Designing a minibinder against a PhnB-like domain-containing protein

How does a helical binder grip a surface that is part aromatic and part bare backbone? This site on a PhnB-like domain-containing protein sets tryptophan and phenylalanine rings beside loops of glycine, proline and glutamine, so it offers both nonpolar surface to cover and polar groups to satisfy. None of these binders has been made or assayed, and all structures and outcomes are computed.

Target sequence: MTKLMTCLWFDDRIDEAIRFYTATFRDSRVVHIVRQGPDSAAFTAVLELAGQQIFLLNGGPQFKFTEATSIMIECDGQEEVDYYWNALTTNGGTESMCGWCKDKFGFSWQVVPKQIYETVLGPDKDGAGRAMQAMMSMGKLIVADLERAYAGN

Starting binder, 74 residues: RPPRTEAEREEMARRVSRYLRKFENAEPEVLEMALVVQAFAYNLTPDDVRYLEREEADTPEMRAIVRKLLELVQ

Computed backbone of the complex, before any changes:
């Protein structure tokens, strides 16, 4: 069976990234680590985060993360949105607009409630348009505000 | 792709050297992967690696590593 993994190219921080991501995603595990030598820093790792495997590589400083690639976290309601938004954006992370943010390594995430499919992507196109406008004015997404915009309230 | 300027070559050599020194005690297959990663990251040519050998391979360990890198890119 063909398997896909996203590779995240770090300069030299994957030991920290392993700790950060496994602490952030409660349903996570370290699948494999390759080290630079005996008792030394990690060279590569495979993590499973929320059922998806990702490959982490200490490749040196040649490449940088950009907003062009991101991983979307599809959250169950506002509590999960708040949790991931706070976990990713504090201690060196960066907030952005429309549910986008960067973690402390500069990697981009989108923290998105499942309710977006009933609002911004909802069947009432006037409501969806209002919810889209509300979303475009947000950083962290607020489910109640998306629902209110969609309904016309 | 245009050739590297002298300044770019100097920076490449410093970065590749600093990176590869971390692998001087690696198992052979791990070192080989690290060499591939650097060859890819900088699109290294044999001339780049010969420059690296002249300017940065200052220990027997680094000379051995850089010779393996030269074999890889040839």
């Amino acid at each position: 069976m063909t398997k896909l993994m996203t590779c995240l190219w770090f300069d030299d921080r994957i030991d920290e990234a392993i700790r950060f991501y496994t602490a952030t995603f409660r349903d996570s595990r370290v699948v494999h680590i390759v080290r630079q030598g005996p008792d030394s820093a990690a060279f590569t790792a495979v993590l499973e985060l929320a059922g998806q495997q990702i490959f982490l590589l200490n490749g040196g400083p040649q490449f940088k993360f950009t907003e062009a690639t991101s991983i979307m976290i599809e959250c169950d309601g506002q509590e999960e949105v708040d949790y991931y938004w706070n976990a990713l954006t504090t201690n060196g992370g960066t907030e952005s607009m429309c549910g986008w943010c960067k973690d402390k390594f500069g990697f981009s995430w989108q923290v998105v409630p499942k309710q977006i499919y009933e609002t911004v992507l909802g069947p009432d196109k006037d409501g969806a348009g209002r919810a889209m406008q509300a979303m475009m004015s947000m950083g962290k997404l607020i489910v109640a505000d998306l629902e209110r915009a969609y309904a016309g309230n | 792709r245009p050739p590297r300027t002298e300044a770019e070559r100097e920076e490449m050599a410093r970065r590749v050297s600093r990176y590869l020194r971390k692998f001087e005690n690696a198992e052979p297959e791990v070192l080989e992967m690290a060499l591939v990663v650097q060859a890819f990251a900088y699109n290294l040519t044999p001339d780049d690696v010969r420059y690296l050998e002249r300017e940065e391979a200052d220990t027997p360990e680094m000379r051995a590593i850089v010779r393996k890198l030269l074999e890889l890119v040839q």

The binder meets the target through helices 1 and 2. Each variant is built on and compared with the current lead, which at first is the starting design.

1. Problem: What happens when binder Phe23, in helix 1, changes to Thr? Solution: Predicted affinity decreases. Phenylalanine rests against target Gln36 and Phe43, whereas threonine reaches only Gln36. Binder Lys22 trades target Gln36 for a salt bridge with Asp12, and binder Val30 leaves target Val34. The new ion pair apparently cannot repay the lost packing.

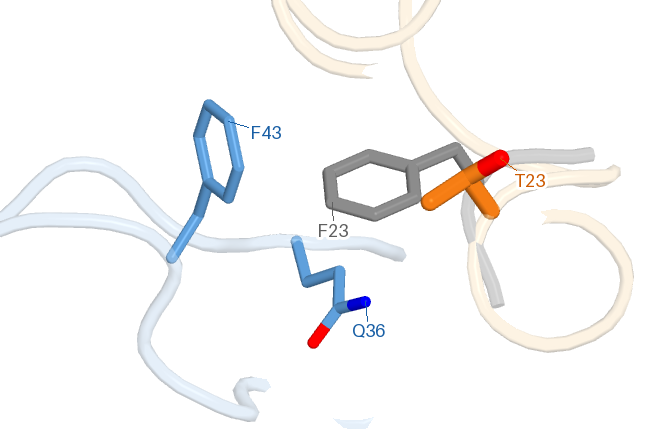
Phe23 to Thr beside target Gln36 and Phe43, with the old side chain gray, the new one orange and target residues blue. Throughout, dashed lines are the polar contacts of just the one model drawn; only those that persist from model to model count as bonds in the text.

2. Problem: How does Ala34 to Val in binder helix 2 fare? Solution: The modelled interaction gets much weaker. Alanine only grazes target Phe43, while valine presses against it. Binder Lys22 exchanges its packing on target Gln36 for a backbone hydrogen bond and gains a salt bridge to target Asp12. Despite these additions, a branched side chain probably crowds this spot, and valine also suits a helix less well.

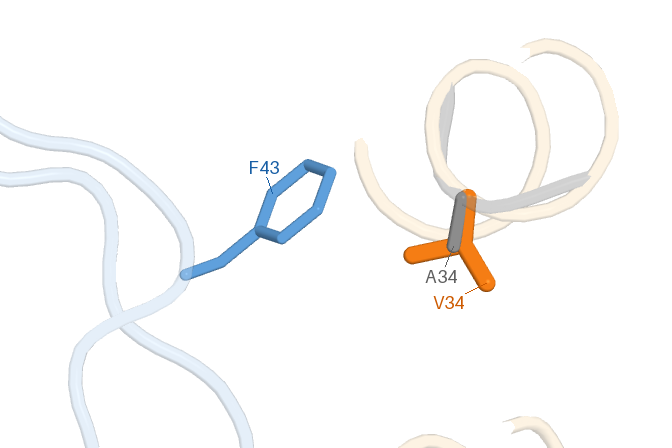
Ala34 to Val beside target Phe43.

3. Problem: What follows from Val37 to Trp in binder helix 2? Solution: Predicted binding is reduced. Valine lies against target Trp9 and Gly59; tryptophan keeps Trp9 and reaches Phe43, Thr44 and Leu57, but gives up Gly59. Its neighbours gain contacts too, although binder Val30 loses target Val34. The large ring may shift the helix into a poorer fit.

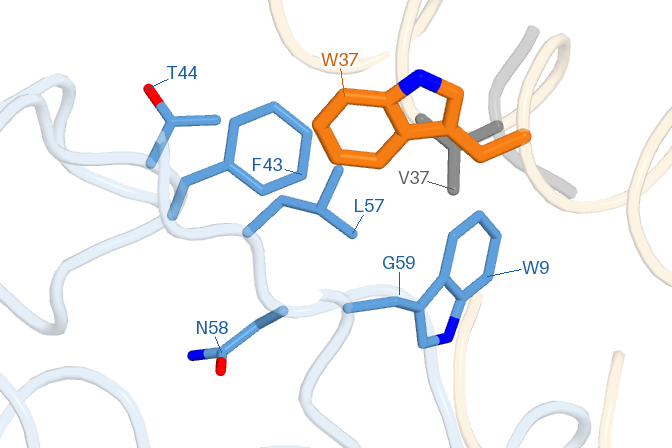
Val37 to Trp among target Trp9, Phe43, Thr44, Leu57 and Gly59.

4. Problem: What does Ala64 to Arg do in binder helix 4? Solution: Predicted affinity increases, and this variant becomes the current lead. Neither side chain makes a lasting contact with the target, so the interface contacts do not explain the gain.

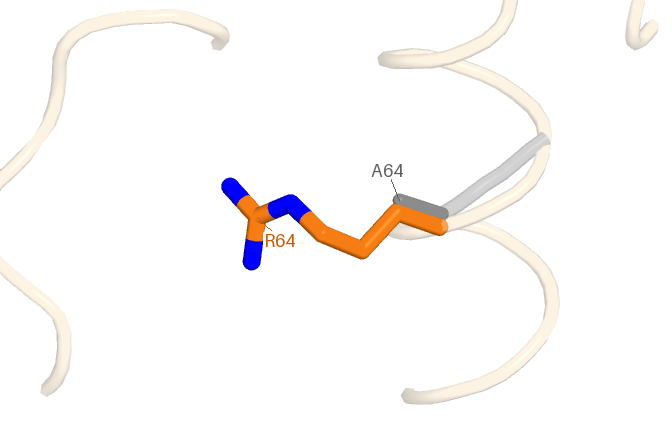
Ala64 to Arg, with no target residue near enough to draw.

5. Problem: With Arg64 carried forward, how does Val37 to Phe in binder helix 2 compare? Solution: Predicted binding is weaker. The ring leaves valine's target partners, Trp9 and Gly59, for Phe43, Thr44 and Leu57. Binder Ala41 gains target Phe63, while binder Val30 loses target Val34. As with tryptophan, extra bulk seems a poor exchange for valine's compact fit.

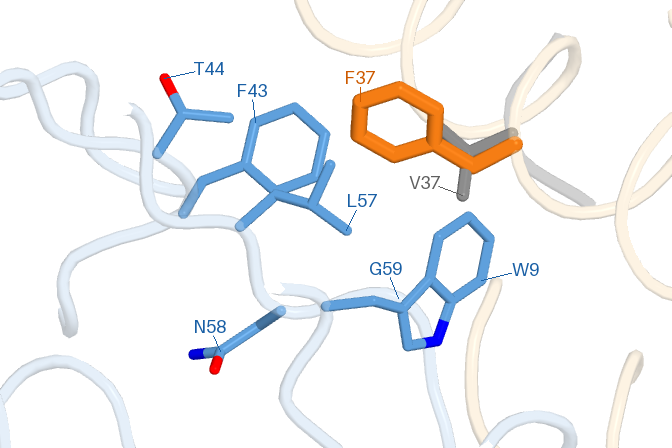
Val37 to Phe among target Trp9, Phe43, Thr44, Leu57 and Gly59.

6. Problem: What comes of Met33 to Gln in binder helix 2? Solution: Predicted binding is essentially unchanged, and Met33 stays. Both side chains lean on target Phe43. Glutamine's methylene groups may supply enough of the nonpolar surface that methionine offers the ring.

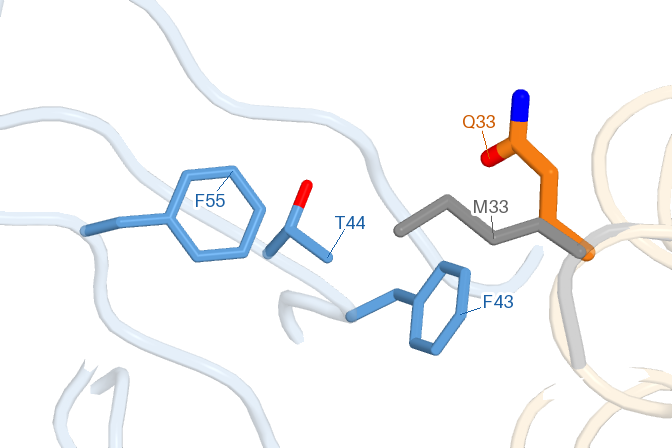
Met33 to Gln near target Phe43, Thr44 and Phe55.

7. Problem: How does Asn25 to Lys, in a binder loop, affect the design? Solution: Predicted affinity holds about level, so the substitution is not kept. Either residue merely brushes target Gly37 and Pro38, which suggests a peripheral position. Binder Tyr19 gains packing against target Asn58, without evident benefit.

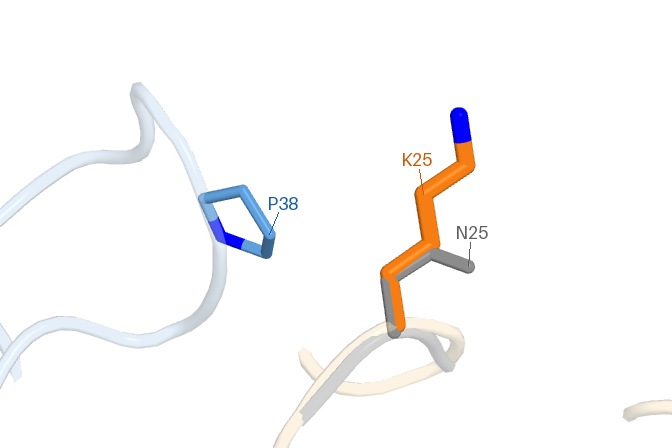
Asn25 to Lys near target Pro38.

8. Problem: What is the effect of reversing a charge in binder helix 1, Glu11 to Arg? Solution: The modelled interaction is about as strong as before, and the current lead stands. Neither residue holds a contact with the target, which probably explains the indifference. Binder Tyr19 again settles against target Asn58.

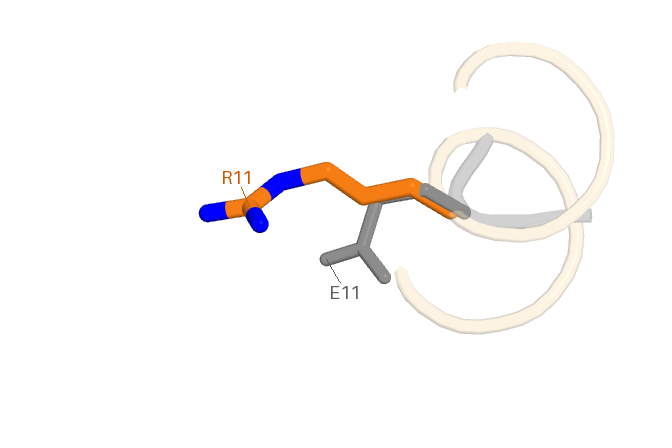
Glu11 to Arg, with no target residue close enough to show.

9. Problem: What happens with Tyr19 to Arg in binder helix 1? Solution: This substitution is expected to reduce affinity. Like tyrosine, arginine hydrogen-bonds to the backbone of target Asn58 and lies along Gly59 and Gly60, so the contacts alone do not account for the loss. A rigid, flat ring may cover glycine backbone better than a flexible, charged chain does.

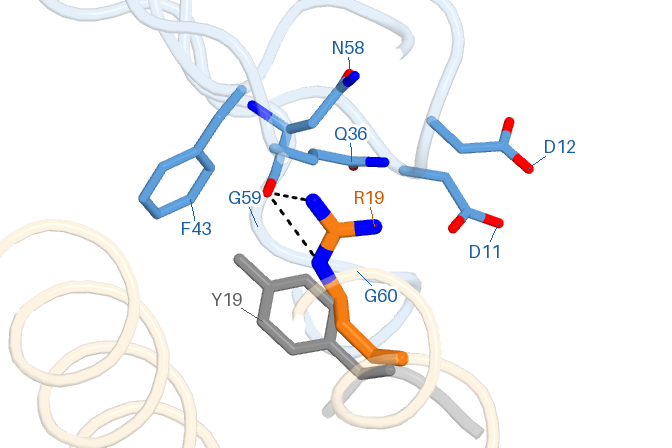
Tyr19 to Arg with target residues including Asn58, Gly59 and Gly60.

10. Problem: Where does Lys22 to His in binder helix 1 leave the design? Solution: Predicted binding is about the same, and Lys22 remains. Histidine takes over lysine's contact with target Gln36, and binder Tyr19 adds packing on target Asn58. A full positive charge seems unnecessary beside this neutral amide.

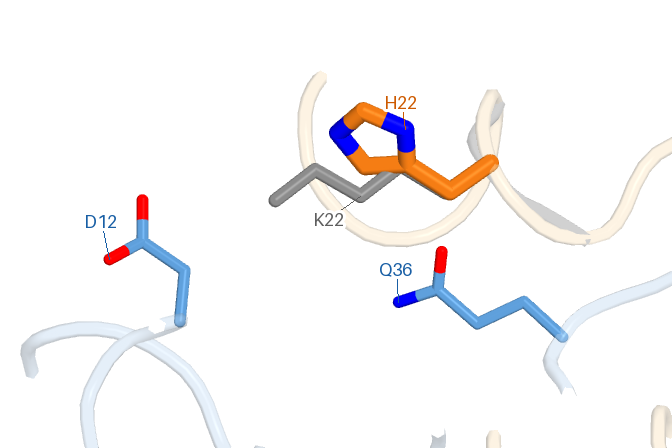
Lys22 to His near target Asp12 and Gln36.

11. Problem: What results from Val30 to Tyr in binder helix 2? Solution: Predicted affinity decreases sharply. Valine touches target Val34 and Phe43, but tyrosine retains only Val34, and binder Lys22 comes away from target Gln36. The long phenol is probably too large for a nonpolar space that valine fills well.

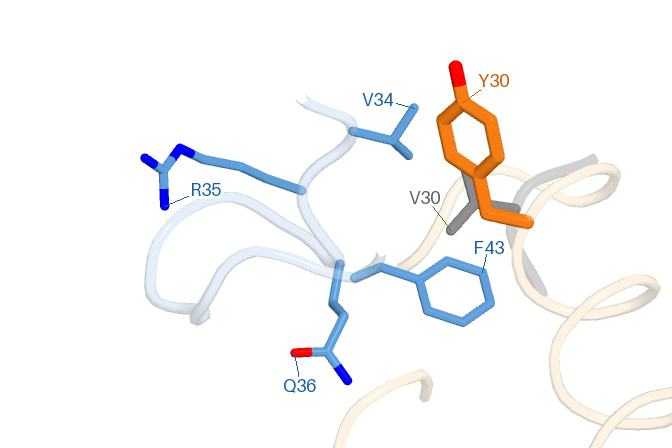
Val30 to Tyr beside target Val34, Arg35, Gln36 and Phe43.

12. Problem: How does Val37 to Gln in binder helix 2 turn out? Solution: Predicted binding is far weaker. Glutamine keeps target Trp9 but loses Gly59, while binder Ala41 gains target Phe63. Every replacement of Val37 forfeits Gly59, and this one may also pay for burying a polar amide beside aromatic rings.

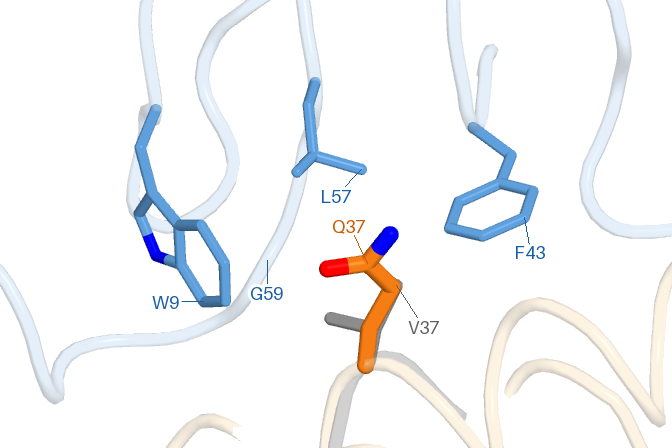
Val37 to Gln among target Trp9, Phe43, Leu57 and Gly59.

13. Problem: What does Tyr42 to Gln do in binder helix 2? Solution: Predicted binding is greatly reduced. Tyrosine rests on target Gln62, but the variant cannot be placed reliably on the target, so its contacts are unknown. The broad ring may help seat the binder against this loop.

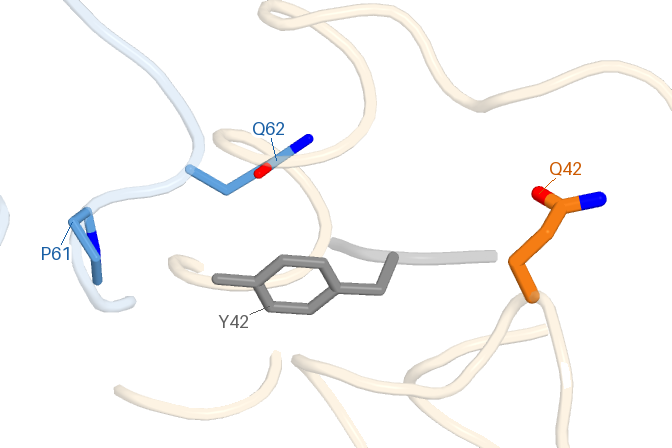
Tyr42 to Gln, overlaid on the earlier design's pose, near target Pro61 and Gln62.

14. Problem: What follows from Ala41 to Val in binder helix 2? Solution: The modelled interaction gets weaker. Both residues contact target Trp9 and Gln62. With valine, however, binder Gln38 loses its hydrogen bond to the backbone of target Gly59, and binder Phe40 loses target Trp9. The added bulk plausibly props the helix away from the surface.

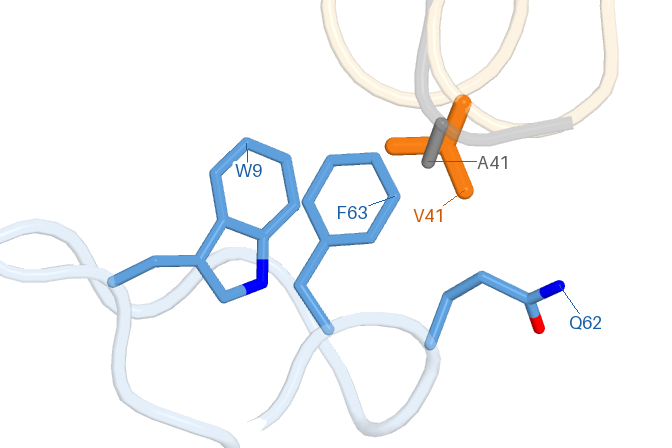
Ala41 to Val beside target Trp9, Gln62 and Phe63.

15. Problem: How does Arg21 to Ala in binder helix 1 fare? Solution: Predicted binding is improved, and Ala21 joins Arg64 in the current lead. Neither the old nor the new residue steadily touches the target, so contacts offer no explanation. Alanine's preference for helices is one possible contribution.

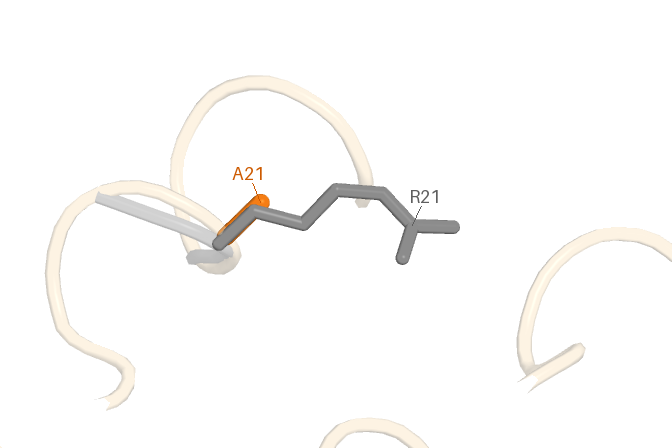
Arg21 to Ala, with no target residue within drawing range.

16. Problem: What comes of Tyr19 to Thr in binder helix 1? Solution: Predicted affinity falls steeply. Tyrosine spans target Asn58, Gly59 and Gly60 and hydrogen-bonds to the Asn58 backbone, whereas threonine only skims Gly60 and Pro61. It too has a hydroxyl, but apparently on too short a side chain.

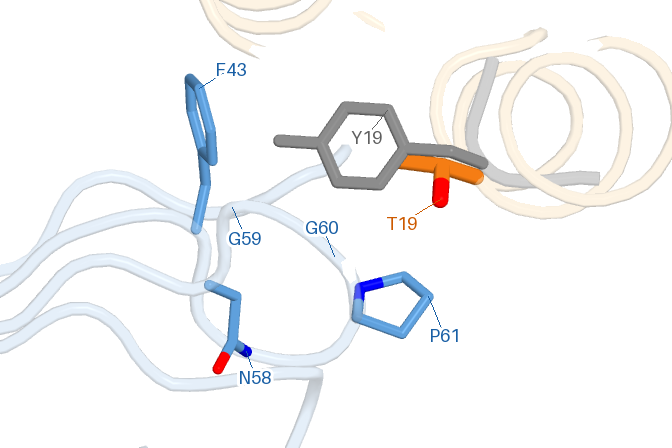
Tyr19 to Thr near target Asn58, Gly59, Gly60 and Pro61.

17. Problem: And Tyr19 to Leu, at the same binder position? Solution: Leucine is expected to reduce affinity. It makes only glancing contact with target Asn58, Gly59 and Gly60, and cannot form tyrosine's hydrogen bond. Its greater reach may explain why it costs less than threonine.

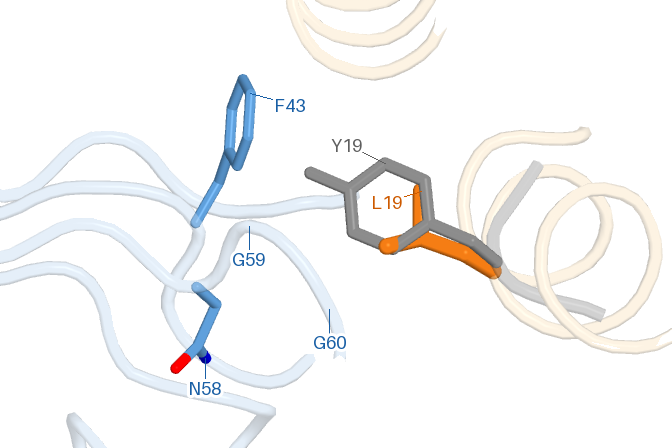
Tyr19 to Leu near target Phe43, Asn58, Gly59 and Gly60.

18. Problem: What is the effect of Arg15 to Glu in binder helix 1? Solution: Predicted binding is weaker. Both side chains sit against target Pro61, so the contacts leave the result unexplained. The charge reversal may have a longer-range electrostatic cost.

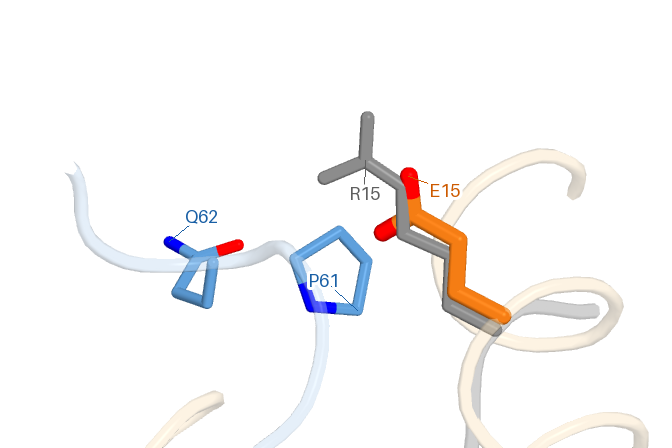
Arg15 to Glu beside target Pro61 and Gln62.

The best design overall carries Ala64 to Arg and Arg21 to Ala. Its predicted binding is stronger than that of the starting design, and its interface is modelled with confidence.

Final binder: RPPRTEAEREEMARRVSRYLAKFENAEPEVLEMALVVQAFAYNLTPDDVRYLEREEADTPEMRRIVRKLLELVQ

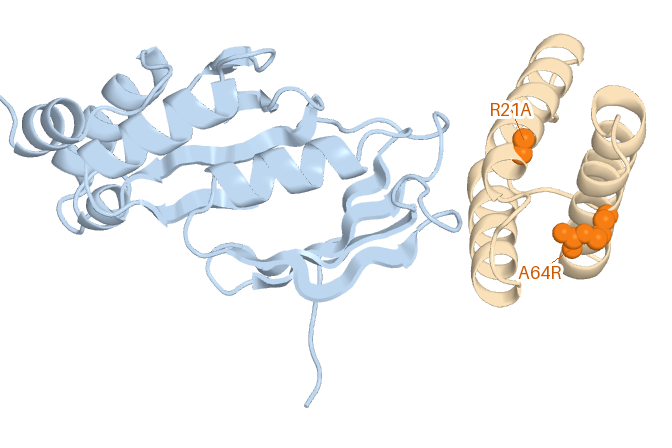
The final complex, with the target pale blue, the binder pale orange and the substituted side chains, Ala21 and Arg64, as orange spheres.

What, then, does this target want? The predictions favor aromatic side chains at binder positions 19, 23 and 42. Tyr19 covers the target's glycine loop and hydrogen-bonds to its Asn58 backbone, Phe23 meets target Gln36 and Phe43, and Tyr42 rests on target Gln62. Arginine is preferred to glutamate at binder position 15.

Along helix 2, they favor small nonpolar residues: binder Val30 and Ala34 at target Phe43, and binder Val37 and Ala41 at target Trp9. Binder Gln38 adds a hydrogen bond to target backbone and binder Phe40 adds aromatic packing, though neither is varied here. The binder tolerates Arg11, His22, Lys25 or Gln33, and its only predicted gains arise away from the direct contacts.

The changes to avoid, by these predictions, are replacing the rings at 19, 23 and 42, putting a polar amide at 37, and enlarging the small residues of helix 2, even when a bigger side chain touches more of the target.